Side-chain changes in a minibinder against a BPSL0067 family protein

The target was a BPSL0067 family protein from Betaproteobacteria.

Target sequence: MAYVYAQVDDLEGTEKVGSKQCVALLQQYAGLPRTSSWKEGKAVLGELTLPKGTAIATFVNGRYPNQGSGNHAAIYISQTLNGIWVMDQWASDTSKPKVSKRFLRRKGKNADGAYIDPSNNADAYSVIE

Starting binder sequence: MKFKPIDDDNTMEELIEERVKLNLMGAMFFEELQKLEYLKEEYPDDEAVNEMIEMIDDIMVELGKREEKVMELMEQ

Modelled complex:
């Protein structure tokens, strides 16, 4: 089933946790297991009943890749028709030294049907199960 | 981009109208960005295409921030 940390708003401005990688935030607060066990659930956009605090990520062929770039995980706050608000952290993004709330706009797909810039693209996110 | 001031003195009808306008504007800009991303794939070094993408991306982020404020006011 989905993983939820309902107090997600309290995380804004707190120190990055664990390895500082995006996954560490979810593991610490929403209790997620190792990424190898994650399964792709429902797409986030369009799921109007999705609880605030739901753990979400980008997926490739139903799995969270255990490889360098192009994937991301965050904690869901809310959505609009044009994007989603998330709480996340990034080890490599020194411009955001703390856990931060950010808006991910829709970027859609390229001509080949792959999500454009998936880690920064609201269309690419699904619920982690 | 500058928006008209909005606060807790606005009526629910005004807040709903603002949200509809923001979503319509966002949909229009999203469609334009899809075209620009296609052009970027064909002309990756074109500074005008890249600059337009950056400008519209900033606009869409501001629309999202504005809509969040509207939604917060609607919940009061």
């Amino acid at each position: 089933m989905a993983y939820v940390y309902a107090q997600v708003d309290d995380l804004e401005g707190t120190e990055k946790v664990g390895s500082k990688q995006c996954v560490a935030l979810l593991q610490q607060y929403a209790g997620l297991p190792r990424t190898s066990s994650w399964k792709e659930g429902k797409a986030v956009l369009g799921e109007l009943t999705l609880p605030k605090g739901t753990a979400i990520a980008t997926f490739v062929n139903g799995r969270y890749p255990n490889q360098g770039s192009g994937n991301h995980a965050a904690i869901y706050i809310s959505q609009t028709l044009n994007g989603i608000w998330v709480m996340d952290q990034w080890a490599s993004d020194t411009s955001k030294p703390k856990v931060s709330k950010r808006f991910l706009r829709r970027k859609g797909k390229n001509a080949d049907g792959a999500y454009i810039d998936p880690s920064n693209n609201a269309d690419a996110y699904s619920v982690i199960e | 981009m500058k928006f008209k001031p909005i606060d807790d003195d606005n009526t629910m009808e005004e807040l709903i109208e603002e949200r509809v306008k923001l979503n319509l504007m966002g949909a229009m800009f999203f469609e334009e960005l899809q075209k620009l991303e296609y052009l970027k794939e064909e002309y990756p070094d074109d500074e005008a295409v890249n600059e337009m993408i950056e400008m519209i991306d900033d606009i869409m982020v501001e629309l999202g921030k504005r809509e969040e404020k509207v939604m917060e006011l609607m919940e009061q």

All structures and binding effects here came from computation, not measurement.

The first variant combined binder substitutions N23S, M60Y and E68W, and predicted affinity held about level. In the first helix, S23 only grazed the target's L81, which N23 had rested against. In the second, Y60 kept methionine's contact with target R105 and added a hydrogen bond to N82. W68 gave up a salt bridge to target K101 but still lay against W85, and also reached I77 and S78. Gains and losses may have cancelled, and the starting design remained the incumbent.

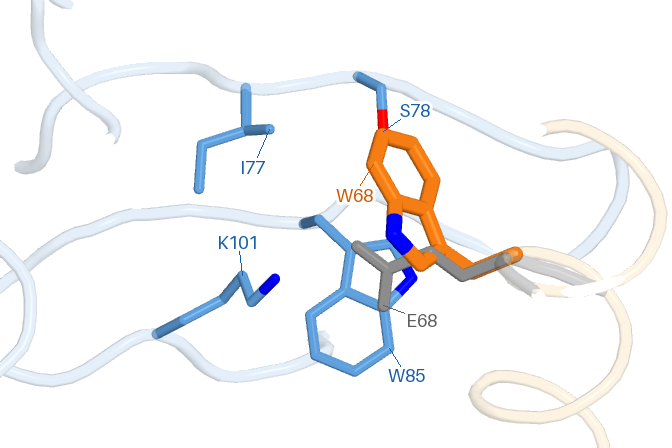
E68W near target I77, S78, W85 and K101, with the old side chain gray, the new one orange and target residues blue. Each close-up shows one of several predicted models, with close polar atoms joined by dashes; some don't hold up in repeat predictions, and the text doesn't count them.

According to the structural model, E37D left binding essentially unaffected. The shorter acid in the first helix still touched target I116, although binder F30 lost contact with target G108 and binder Q34 lost its hydrogen bond to the target's K109 backbone. The substitution was not kept.

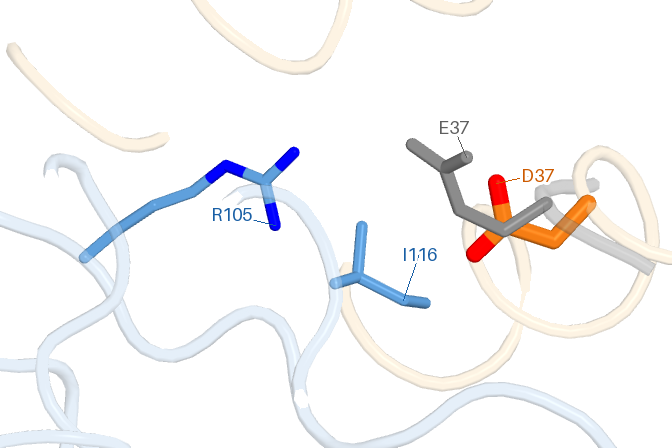
E37D with target R105 and I116.

When F30Y, Q34E and G64W went in together, the incumbent was predicted to be the better binder. The variant could not be placed reliably on the target. Binder F30 had lain along the target loop from R106 to G108, Q34 had bonded to the K109 backbone, and G64 had sat close to target W85 and F103. Tryptophan may have crowded that last site, but its effect was not isolated.

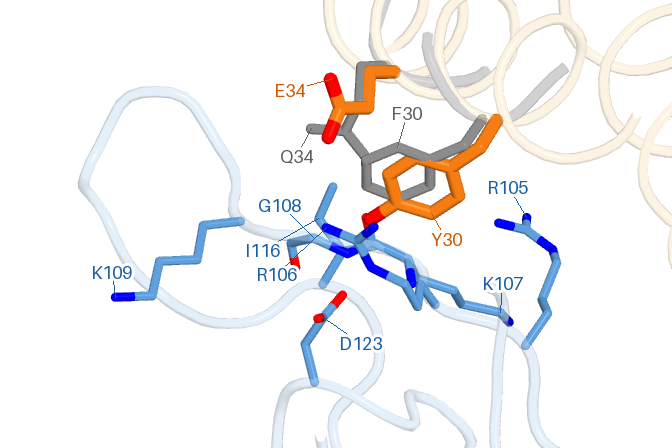
F30Y and Q34E, with the variant laid onto the earlier design's pose, beside target R105 to K109, I116 and D123.

As a result of L33Y, Q34N and E67N, predicted affinity decreased, and the binding arrangement became uncertain. Binder L33 had leaned on target R105 and binder E67 on target T80, while shortening Q34 risked its backbone hydrogen bond. Any of these could have mattered.

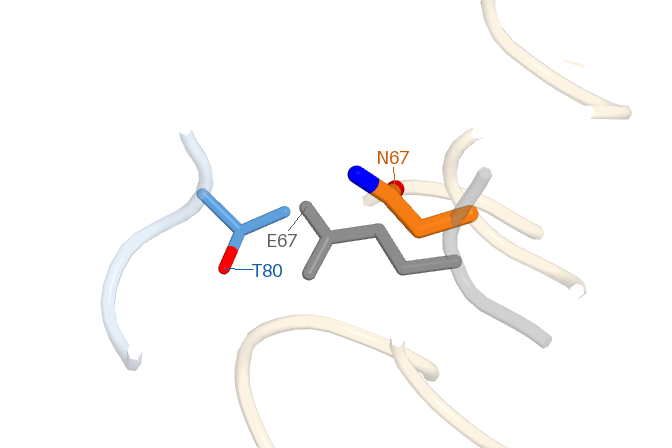
E67N beside target T80.

In the model, N23I with F30W decreased binding and left no dependable placement. Isoleucine brought a branched, nonpolar group to the position facing target L81, and tryptophan a larger ring to the position beside the target's R106 loop. Either shape might have fitted poorly.

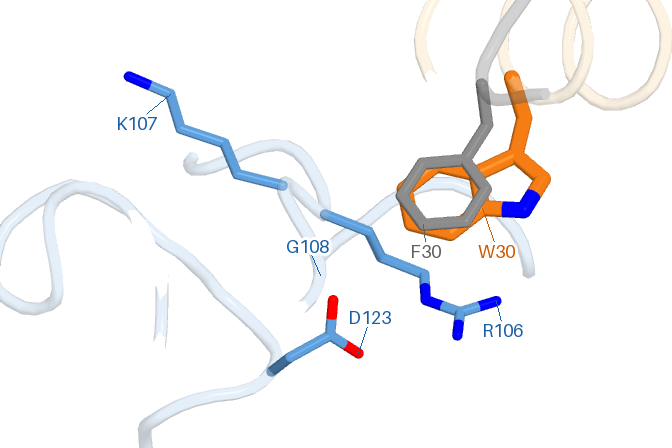
F30W with target R106, K107, G108 and D123.

With F29Y and M71Q, the variant was predicted to outperform the incumbent, and it took over. Neither new side chain touched the target consistently, and M71 had only brushed target Q79 and T80. Elsewhere, binder M60 and E67 gained contact with target N82, and E67 hydrogen-bonded to T80. The benefit may have been indirect, through a small change in how the second helix sat.

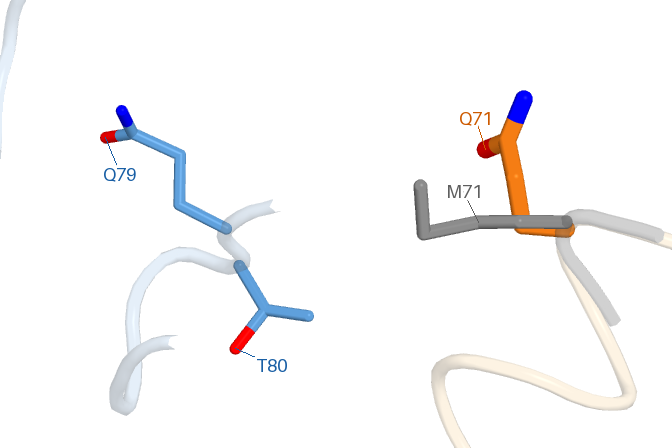
M71Q near target Q79 and T80.

E67A lowered predicted affinity, and the variant had no well-defined position on the target. The binder's glutamate had lain against target T80 and N82 and hydrogen-bonded to both. A methyl group can neither reach as far nor accept hydrogen bonds, which probably explained the loss.

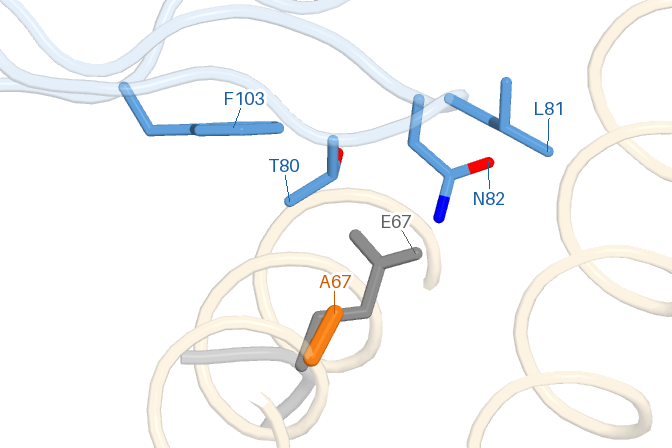
E67A with target T80, L81, N82 and F103.

According to the model, F30Y with D57Q sharply decreased binding. No trustworthy complex emerged. The pair added a hydroxyl to the ring beside the target's R106 loop and removed the charge with which binder D57, in the second helix, had formed a salt bridge to target R105.

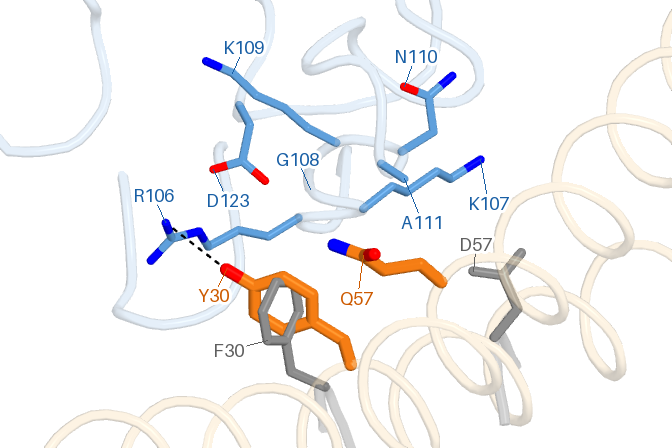
F30Y and D57Q, with target R106 to A111 and D123.

When D57Q was made alone, the incumbent was by far the better predicted binder, and placement was again unreliable. This substitution was therefore enough for a large loss without F30Y. Glutamine is longer than aspartate and neutral, so the likely cause was the missing charge pair with target R105.

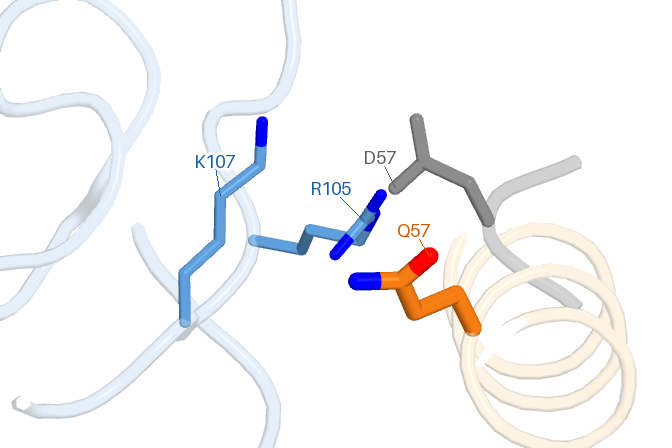
D57Q with target R105 and K107.

As a result of F30E and E67Q, computed affinity fell steeply, with no settled binding arrangement. An acid replaced the ring lying along the target's R106 loop, and a neutral amide replaced the carboxylate bonded to target T80 and N82. Their effects could not be separated.

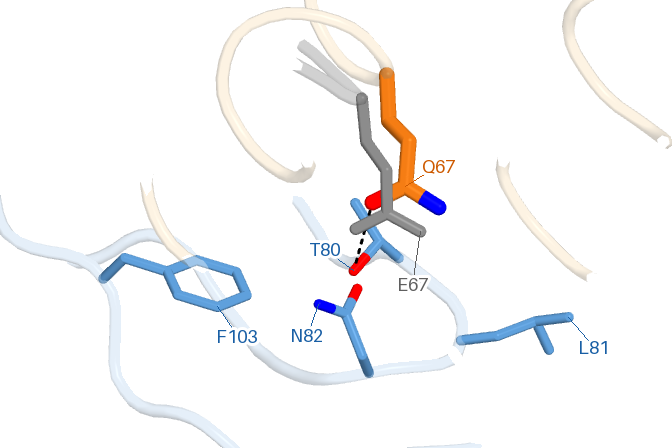
E67Q with target T80, L81, N82 and F103.

The model showed M60R, K65F and E67D greatly decreasing binding, and could not position the variant with any certainty. Arginine put a positive charge where binder M60 had touched target N82 and R105, possibly repelling the latter. Phenylalanine replaced a flexible lysine against target W85, and aspartate shortened the reach toward T80 and N82. All were plausible contributors.

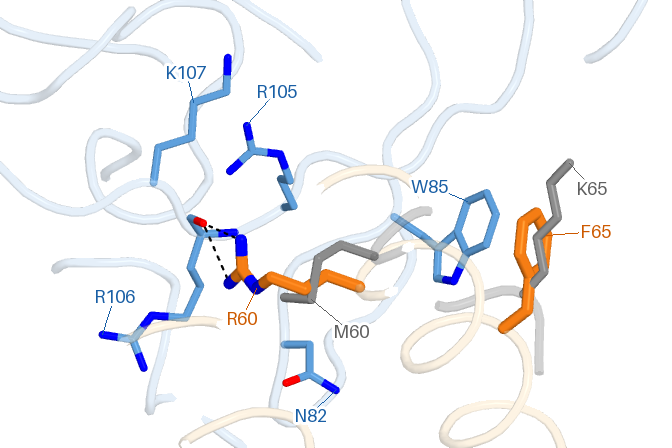
M60R and K65F with target N82, W85, R105, R106 and K107.

With G64A, the incumbent was outperformed in the prediction and replaced. Glycine had scarcely reached target W85 and F103, whereas alanine's methyl group nestled against both rings. It probably filled a small nonpolar gap, and alanine also favors helices more than glycine does. The gain came even though binder F30 lost target K107 and G108, and binder Q34 lost its bond to the K109 backbone.

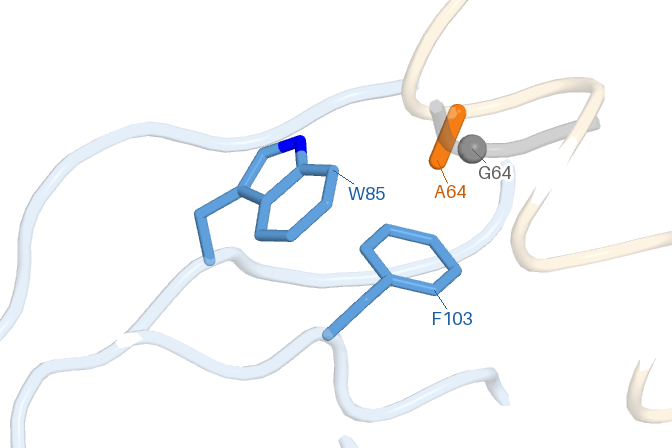
G64A with target W85 and F103.

F30H increased predicted affinity and was carried forward. Histidine preserved phenylalanine's contact with target R106 and added a hydrogen bond to it. A compact ring with polar nitrogens appeared to suit this loop better than a purely nonpolar one.

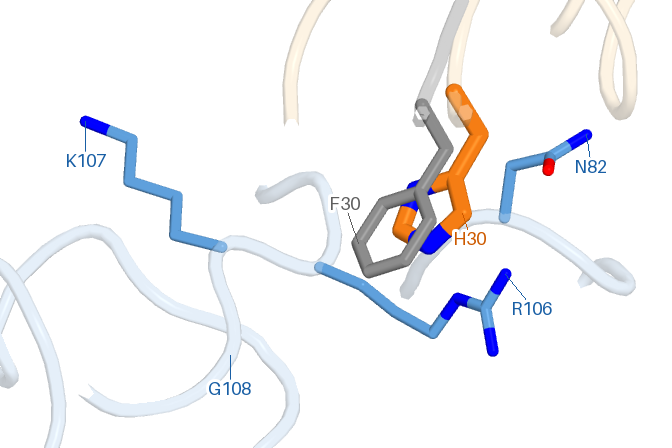
F30H with target N82, R106, K107 and G108.

According to the model, E68S decreased binding. The binder's glutamate had both lain against target W85 and formed a salt bridge with K101. Serine offered a hydrogen bond to W85 instead, which apparently did not compensate.

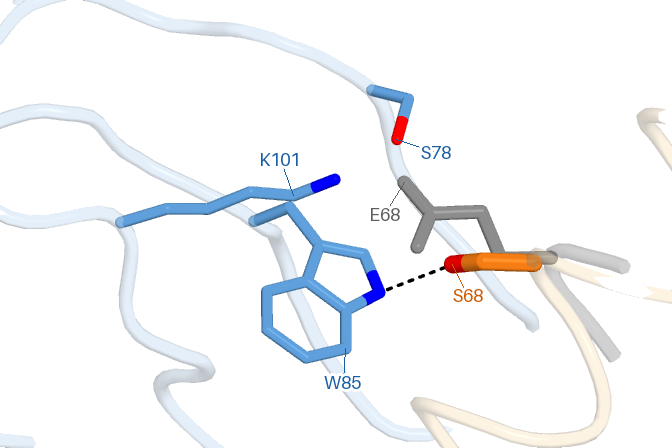
E68S with target S78, W85 and K101.

When E68D was tried, the incumbent again remained the better predicted binder. Aspartate kept the salt bridge to target K101 but lost the contact with W85, so charge alone seemed insufficient. Tryptophan, tolerated here earlier alongside other substitutions, had done the reverse. Together these variants suggested that position 68 needed enough side chain to lie against W85.

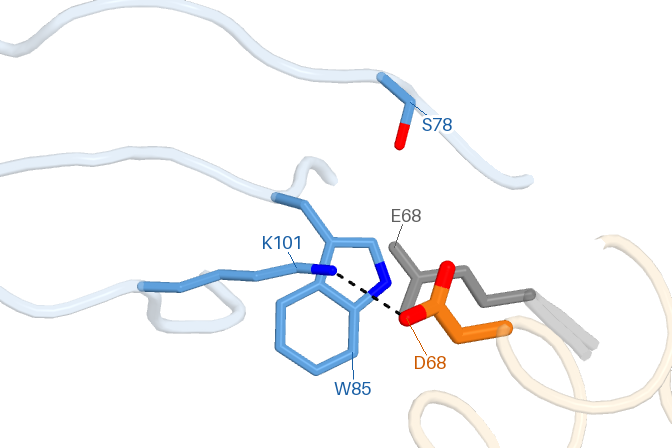
E68D with target S78, W85 and K101.

With N23R and M52R, predicted affinity held roughly steady. Binder R23 rested against target L81 as asparagine had, and position 52 made no lasting target contact before or after. Neither substitution was adopted from this variant.

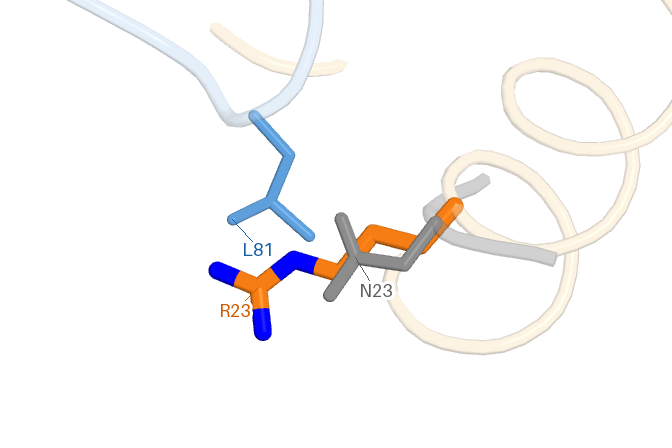
N23R beside target L81.

According to the model, K2N, N23R and E37D together increased binding, and the variant became the incumbent. Binder position 2, in a loop, had no regular target contact, and R23 again met target L81. D37 kept the contact with target I116 and the salt bridge to R105 that E37 had by then acquired. Binder E41 gained a hydrogen bond to target N110 and contact with I116, which may have helped. N23R and E37D had each appeared in a neutral variant, so no single substitution could be credited.

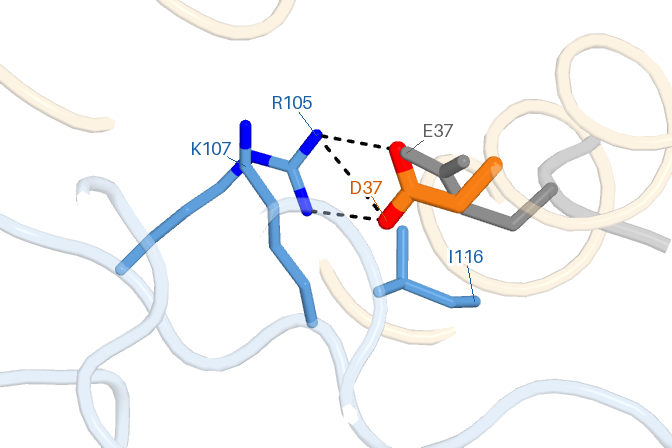
E37D with target R105, K107 and I116.

This was the best design overall, carrying K2N, N23R, F29Y, F30H, E37D, G64A and M71Q. It was predicted to bind far better than the starting design, with a confidently modelled interface.

Final binder sequence: MNFKPIDDDNTMEELIEERVKLRLMGAMYHEELQKLDYLKEEYPDDEAVNEMIEMIDDIMVELAKREEKVQELMEQ

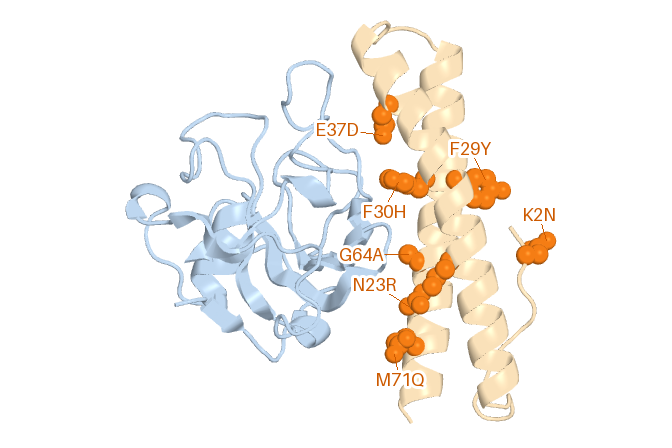
The whole final complex, with the target pale blue, the binder pale orange and side chains that differ from the start as orange spheres.

The predictions favored an acidic partner for target R105, most clearly binder D57, with D37 also pairing with it and L33 alongside. Against the target's strand residues W85 and F103, they favored a small nonpolar side chain, alanine, at binder position 64. Nearby, binder K65 lay against W85, and glutamate at 68 was long enough to cover that ring while pairing with K101. They also favored glutamate at 67 beside target T80, and a polar ring, histidine, at 30 beside target R106. Binder R23 on target L81, M60 on N82, Y38 on A111, and E41 on N110 and I116 completed the modelled interface, though their individual contributions were not established.

The clearest changes to avoid were glutamine at binder position 57, alanine at 67 and shorter side chains at 68. Every other replacement at 67, larger rings or an acid at 30, and tryptophan at 64 also accompanied predicted losses, but only in combinations, so the evidence against them was weaker.